# Substitutions in a minibinder against a Micrococcales antitoxin protein

The target is the antitoxin Xre/MbcA/ParS-like toxin-binding domain-containing protein from Micrococcales.

Target sequence: MSMDAAIEAHARTTRLDDHEVARRLVNHLGATAVAVLAGSKDAKAPYRWMKATTPTASASERLRAAHRVWQMLADGENERTARAWFVGSNPVLGEQSPLLVLREGRCDEVLKAATAFLDGTWSA

Starting minibinder sequence: SEELLEELYEEFLDIEEKMDRAYEQNDDDDDDDDYSDMLYDAFMIYMEMKQDFRKGDPKAKKSYRKFLRLLKKIKKKLK

Modelled complex:
Amino acid sequence: MSMDAAIEAHARTTRLDDHEVARRLVNHLGATAVAVLAGSKDAKAPYRWMKATTPTASASERLRAAHRVWQMLADGENERTARAWFVGSNPVLGEQSPLLVLREGRCDEVLKAATAFLDGTWSA
Amino acid sequence: SEELLEELYEEFLDIEEKMDRAYEQNDDDDDDDDYSDMLYDAFMIYMEMKQDFRKGDPKAKKSYRKFLRLLKKIKKKLK
Repeated sequence: MSMDAAIEAHARTTRLDDHEVARRLVNHLGATAVAVLAGSKDAKAPYRWMKATTPTASASERLRAAHRVWQMLADGENERTARAWFVGSNPVLGEQSPLLVLREGRCDEVLKAATAFLDGTWSA
Repeated sequence: SEELLEELYEEFLDIEEKMDRAYEQNDDDDDDDDYSDMLYDAFMIYMEMKQDFRKGDPKAKKSYRKFLRLLKKIKKKLK
């Protein structure tokens, strides 16, 4: 059930501090993609977030949404598919990429798009 | 082609990984902003190119050339 995966991903993300969320995302997506999705204009910001710098509230929201989506997709599919999903065109998002929609701060829409994607793969 | 876009993304990730290793080996990493800025620009161009390609927009060819040019610059700095 895709709802169970979303609940579990939310719970796992909530237990992590901002530095650990950033570290995991950089490992998954690379620092460049993390800087972009977080809305940062500073390409080096994710390295500082991994260490000691606390992201802004809006950056933290985007990072946590991305981490929840990653957990859902990696559990439901695989890491390569999860990575490709972030950068690909998404019909639920009007053919925008989920990564760029996150950059716009539209986190709930991206979470819904991830759920819709998994519902399509779960029904098989 | 979708295969070309995937190959280009994999090449970008490989280059980024090499830069990350060089960055971590440097105990004081104040002077690596050119690589990071260039990678950021390349990633944004890649995302634009992918969107244009999917729409059948002829601008995809211009973005492709920009992306390759920028990747070539980055590779020269990594040698």

All structures and binding effects described here, however plausible, are computed rather than measured.

## Trial 1: Y9Q/M19L/F43Y

Y9Q/M19L/F43Y leaves the binder's predicted hold looser than that of the starting design, which remains the template, meaning the best design so far. Binder Phe43 lies against target Thr32, Ala33, Val36, Val87 and Leu99, a largely nonpolar patch that may not suit a hydroxyl; Tyr43 loses Val36. Binder Gln9 gains a hydrogen bond to the backbone of target Ala84, while Leu19 finds no lasting partner. The pose also shifts, and no single substitution can be blamed.

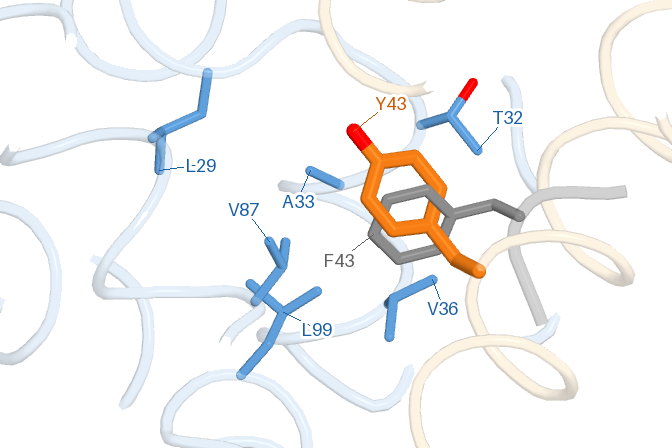
F43Y near target Thr32, Ala33, Val36, Val87 and Leu99, with the old side chain gray, the new one orange and target residues blue. Dashes in these pictures mark polar contacts in a single prediction; only those that persist from model to model count as bonds in the text.

## Trial 2: E16K

The substitution E16K is made, and the predicted outcome is a decline in binding. Glu16, in the binder's first helix, hydrogen-bonds to target Thr32 and to the backbone of Ala31 and Thr32. Lys16 merely grazes Thr32. A carboxylate can accept hydrogen bonds from the amides exposed at the start of a helix, whereas lysine cannot, which probably explains the loss. The template keeps Glu16.

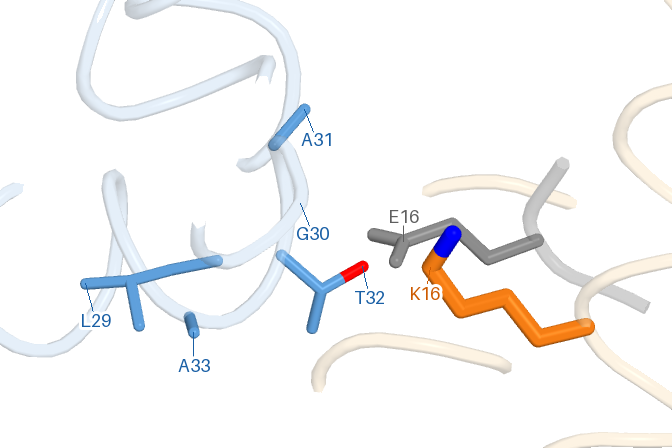
E16K beside target Gly30, Ala31 and Thr32.

## Trial 3: F43I

F43I improves predicted affinity and enters the template. Ile43, in the binder's second helix, retains target Thr32 and Ala33 but gives up Val36, Val87 and Leu99. Meanwhile, binder Leu39 meets target Thr32, and binder Ser36 hydrogen-bonds to the backbone of target Ala43. A smaller side chain that is still hydrophobic appears to let the neighbouring helical turns settle against the target.

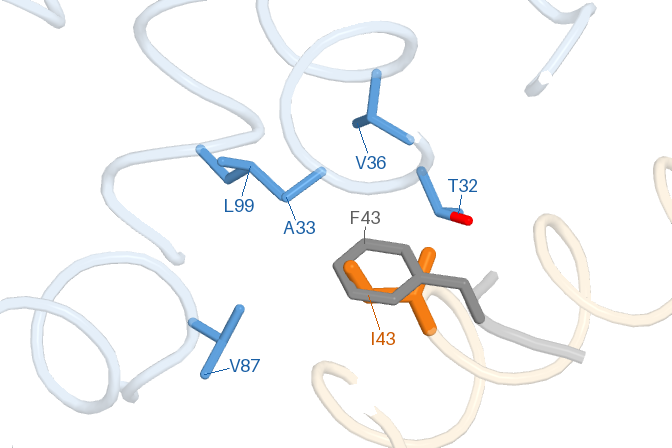
F43I among target Thr32, Ala33, Val36, Val87 and Leu99.

## Trial 4: E24D/L39V/Y46Q

Here E24D/L39V/Y46Q is examined, and predicted binding is greatly diminished. In the template, which is retained, Leu39 rests on target Thr32 and Tyr46 on target Val87, while Glu24 has no stable partner. The variant cannot be placed reliably on the target. Loss of nonpolar packing at position 39 or 46 is a reasonable explanation, although neither is tested alone.

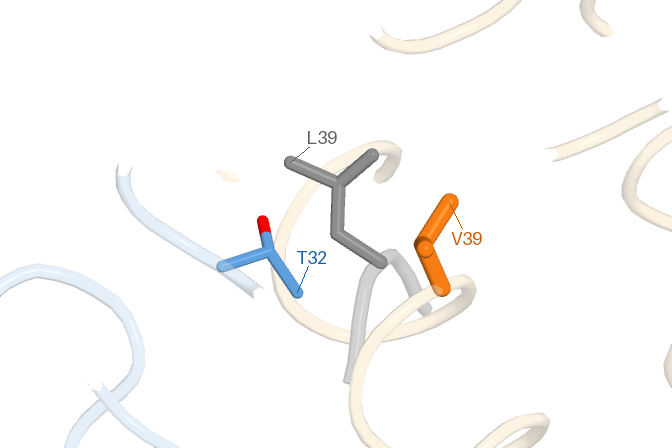
L39V beside target Thr32.

## Trial 5: D20K

D20K pushes predicted binding upward and is carried forward. Binder Lys20 still lies against target Tyr47, though without the hydrogen bond that Asp20 makes. Elsewhere, binder Asp32 gains a salt bridge to target Lys44 and binder Tyr9 a hydrogen bond to the backbone of target Leu29, while binder Met47 and Arg54 lose some packing. The benefit may come from this wider adjustment, since the local contacts do not explain it.

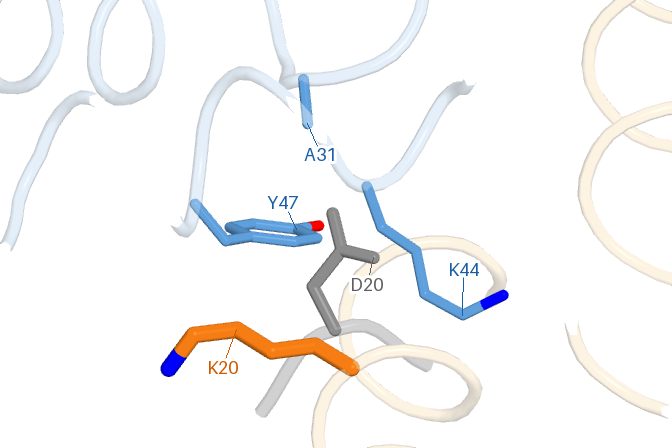
D20K near target Ala31, Lys44 and Tyr47.

## Trial 6: I43S

With I43S, the binder's modelled hold loosens sharply, so the template keeps Ile43. Where isoleucine sits against target Thr32 and Ala33, serine only brushes them and Val36, and binder Tyr9 loses its contacts with target Leu29 and Arg83. New contacts elsewhere do not compensate. Shrinking this side chain seems to help only while enough nonpolar bulk remains to cover the patch.

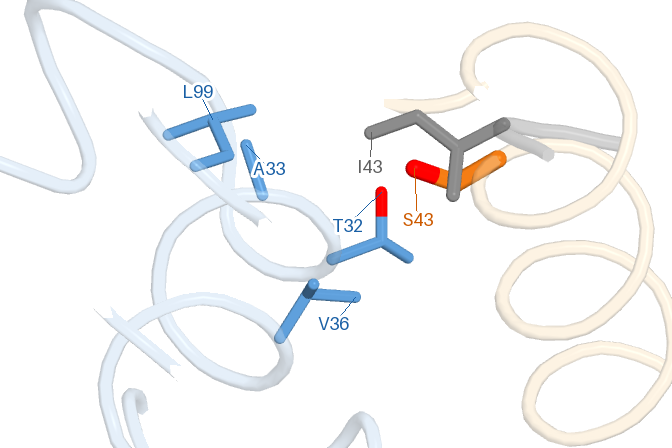
I43S facing target Thr32, Ala33, Val36 and Leu99.

## Trial 7: R54W

R54W leaves the predicted hold about as it was, and the template stands. Binder Arg54, in the second helix, forms a hydrogen bond with target Ser89 and a salt bridge with Glu95, whereas Trp54 makes no persistent contact. These polar interactions with target loop residues apparently add little, perhaps because water competes for them.

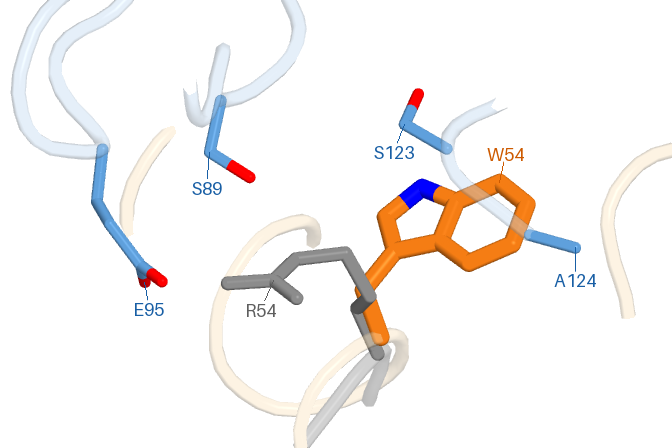
R54W near target Ser89 and Glu95.

## Trial 8: Y40H

The binder receives Y40H, and the computed outcome is essentially no change in binding. Binder Tyr40 lies against target Val36 and Arg103 and hydrogen-bonds to the latter; the shorter histidine scarcely reaches either. Those contacts may be dispensable, or offset by new packing between binder Tyr35 and target Lys44. The substitution is not kept.

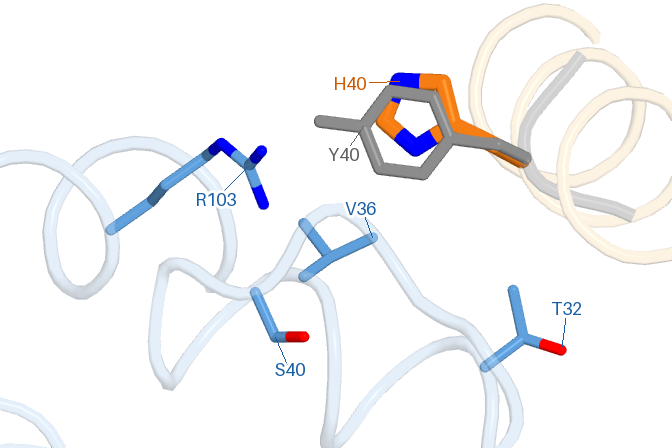
Y40H near target Thr32, Val36 and Arg103.

## Trial 9: M47K

M47K severely weakens predicted affinity and is discarded. Binder Met47, in the second helix, nestles against target Ser97 and Leu100, and with lysine no dependable complex emerges. The two side chains are similarly long and flexible, so the likely difficulty is the cost of burying a charge beside a leucine.

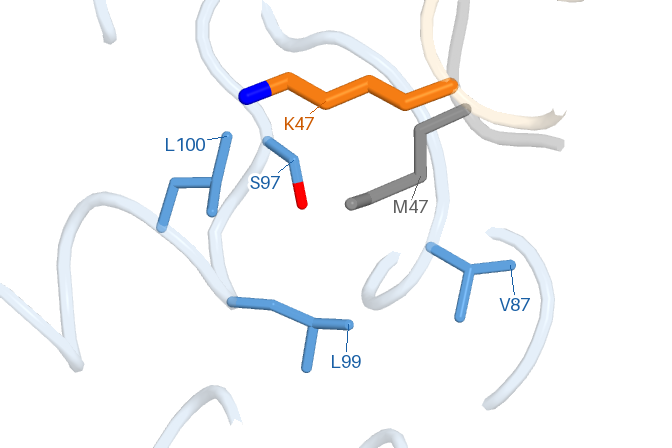
M47K, laid onto the template's pose, with target Val87, Ser97, Leu99 and Leu100.

## Trial 10: E3T

When E3T is examined, predicted binding is largely unaffected. Neither glutamate nor threonine at this position near the binder's amino terminus engages the target consistently. Binder Arg54 picks up a contact with target Pro91 to no evident benefit, and the template is unchanged.

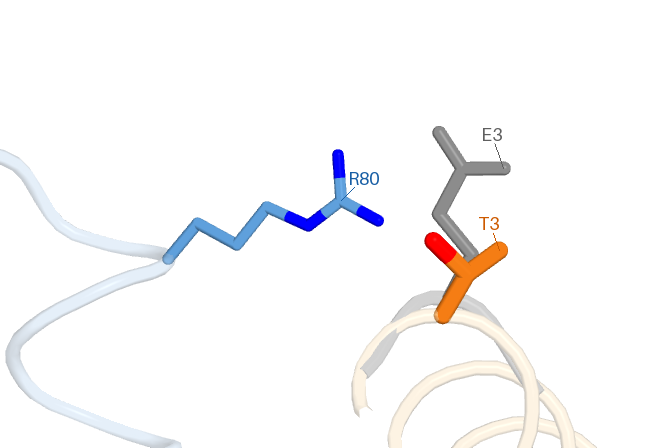
E3T shown with target Arg80.

## Trial 11: E10D/L13R/Y46R

E10D/L13R/Y46R drives predicted binding steeply downward and is rejected. In the template, Glu10 pairs with target Arg83, Leu13 lightly touches target Leu29, Gly30 and Arg83, and Tyr46 covers target Val87. The variant has no trustworthy pose. Binder Arg13 could be repelled by target Arg83, and Arg46 would bring charge to a nonpolar contact. Tyr46 is also replaced in trial 4, which suggests, without proving, that it matters.

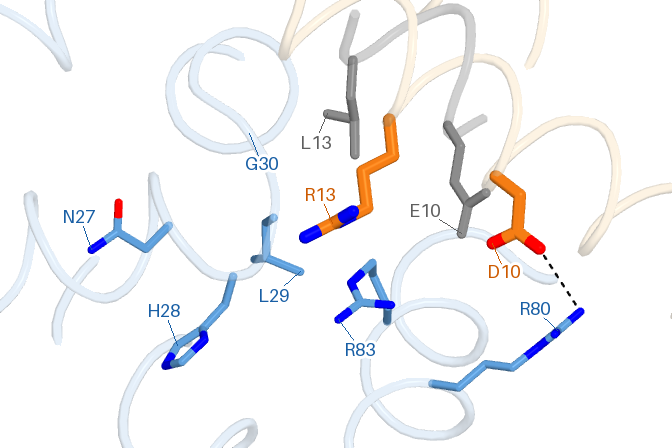
L13R and E10D near target Leu29, Gly30, Arg80 and Arg83.

## Trial 12: Y23M/D32A/Y40M

With Y23M/D32A/Y40M, the predicted hold tightens, and all three substitutions join the template. Binder Met23 keeps the tyrosine's contact with target Lys44 and adds Tyr47. Binder Ala32 still touches Lys44, while the salt bridge passes to binder Asp33. Binder Met40 retains target Val36 and exchanges Arg103 for Lys41 and Ala43. Flexible methionines may follow this surface better than rigid rings, but the gain can be assigned only to the combination.

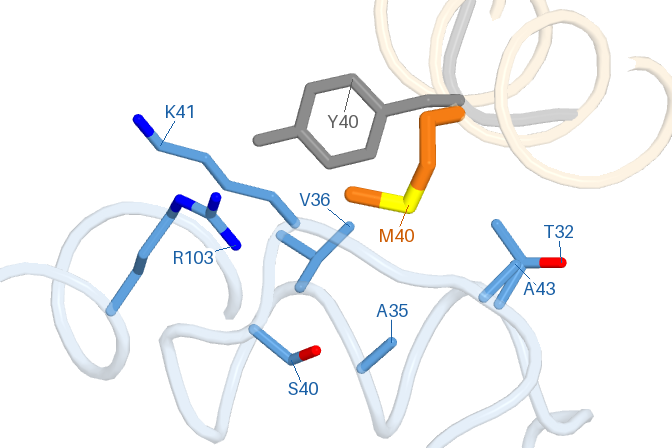
Y40M among target Val36, Lys41, Ala43 and Arg103.

## Trial 13: E10D

E10D leaves the modelled hold much as it was and is not adopted. Binder Glu10 forms a salt bridge with target Arg83, and Asp10 pairs with both Arg80 and Arg83, so either acid seems adequate. Although the template has since changed, this points to L13R, Y46R or both as the likelier cause of the decline in trial 11.

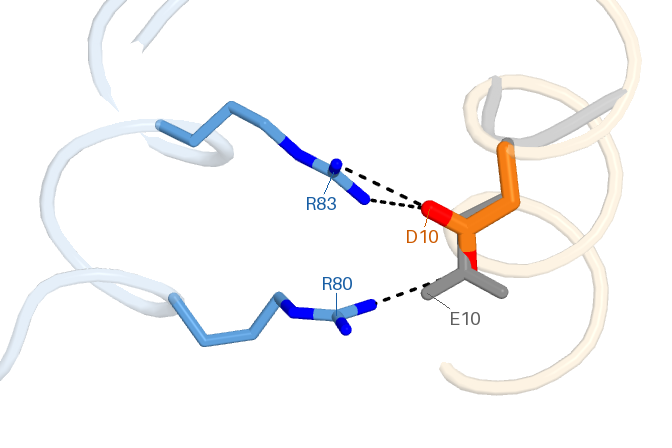
E10D beside target Arg80 and Arg83.

## Trial 14: M23L

M23L is introduced, and the predicted result is no appreciable change in binding. Binder Leu23 stays against target Lys44 but loses the methionine's contact with Tyr47, which therefore appears to contribute little. The template retains Met23.

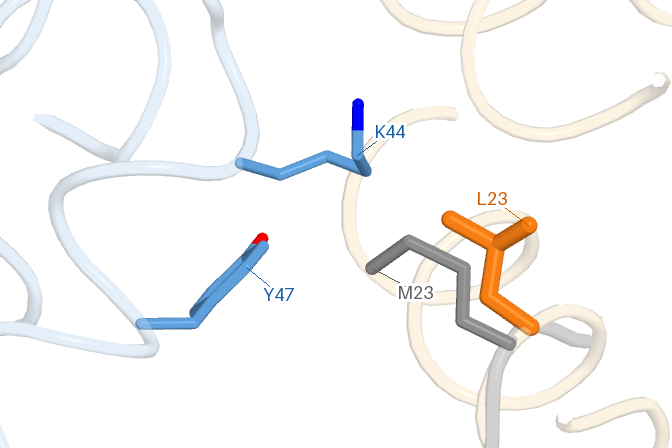
M23L beside target Lys44 and Tyr47.

## Trial 15: K55R

K55R leaves expected affinity roughly as it is and is not carried forward. The substitution preserves a positive charge in the binder's second helix, and neither side chain has a lasting partner on the target, consistent with the neutral result.

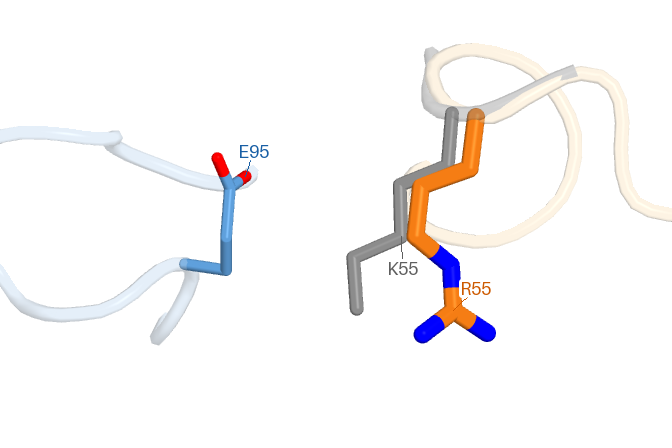
K55R shown with target Glu95.

## Trial 16: A32D/K50V/Q51R

Here A32D/K50V/Q51R is examined, and computed binding is little affected. Binder Asp32 touches target Lys44, as alanine does, without recovering its earlier salt bridge. Binder Val50 stays on target Gly88 but loses the hydrogen bond to the Ala84 backbone. Binder Arg51 lies against target Ser89 and Glu95 without the glutamine's bond to the Glu95 backbone. Both bonds seem expendable, though opposing effects could cancel. The template stands.

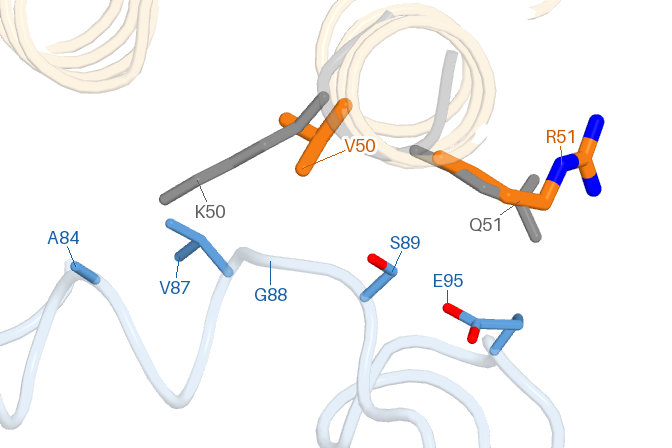
K50V and Q51R near target Ala84, Gly88, Ser89 and Glu95.

## Trial 17: K50H

K50H moves predicted binding in neither direction to any clear degree, and the template keeps Lys50. Binder His50 remains against target Gly88, and its backbone partner for hydrogen bonding becomes target Ser89 in place of Ala84. Together with the valine variant, this suggests a tolerant position.

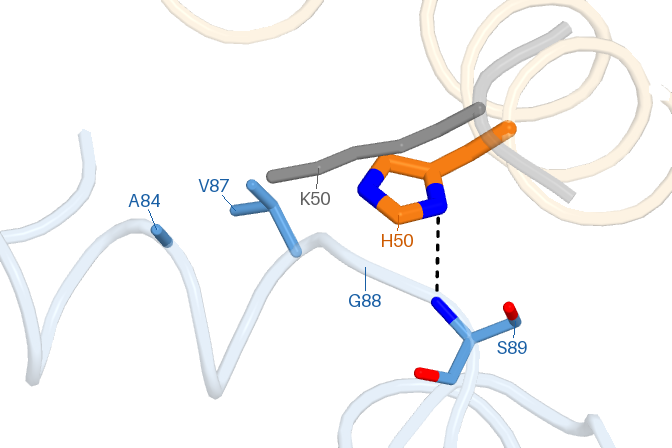
K50H near target Ala84, Gly88 and Ser89.

## The final design and what the target favors

The best design is the template established in trial 12. It carries D20K/Y23M/D32A/Y40M/F43I and is predicted to bind far better than the starting design, with a confidently modelled interface.

Final sequence: SEELLEELYEEFLDIEEKMKRAMEQNDDDDDADDYSDMLMDAIMIYMEMKQDFRKGDPKAKKSYRKFLRLLKKIKKKLK

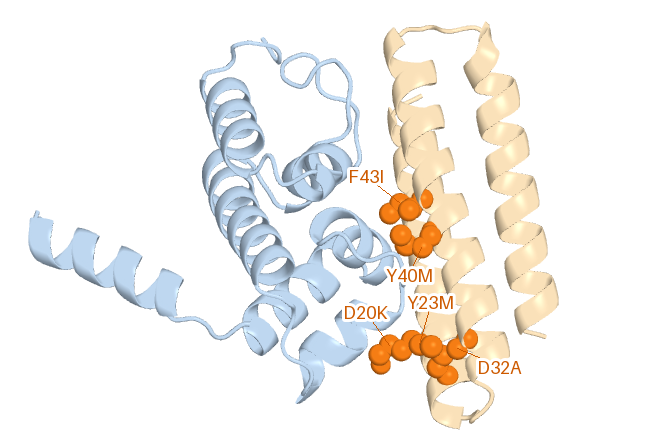
The final complex, with the target pale blue, the binder pale orange and the side chains that differ from the start as orange spheres.

The predictions favor a binder whose second helix presents a nonpolar face to the target. Position 43, against target Thr32 and Ala33, does best with a medium-sized hydrophobic side chain: isoleucine surpasses phenylalanine and far surpasses serine. Position 47 favors methionine over lysine beside target Leu99 and Leu100. Binder Leu39 and Tyr46 are worth preserving, although the evidence comes only from combined substitutions.

On the first helix, the predictions favor Glu16 as a hydrogen-bond acceptor for target Ala31 and Thr32, and lysine over aspartate at position 20, beside target Tyr47. Either acid serves at position 10, facing target Arg83. Binder Met23, Ala32 and Met40 are favored as a group around target Val36, Ala43 and Lys44, with leucine also accepted at 23.

Binder positions 3, 50, 51, 54 and 55 tolerate the substitutions tried, even where a hydrogen bond or salt bridge disappears. The predictions chiefly argue against lysine at 16 or 47, a small polar residue at 43, and combinations that replace Tyr46 with a polar or charged side chain.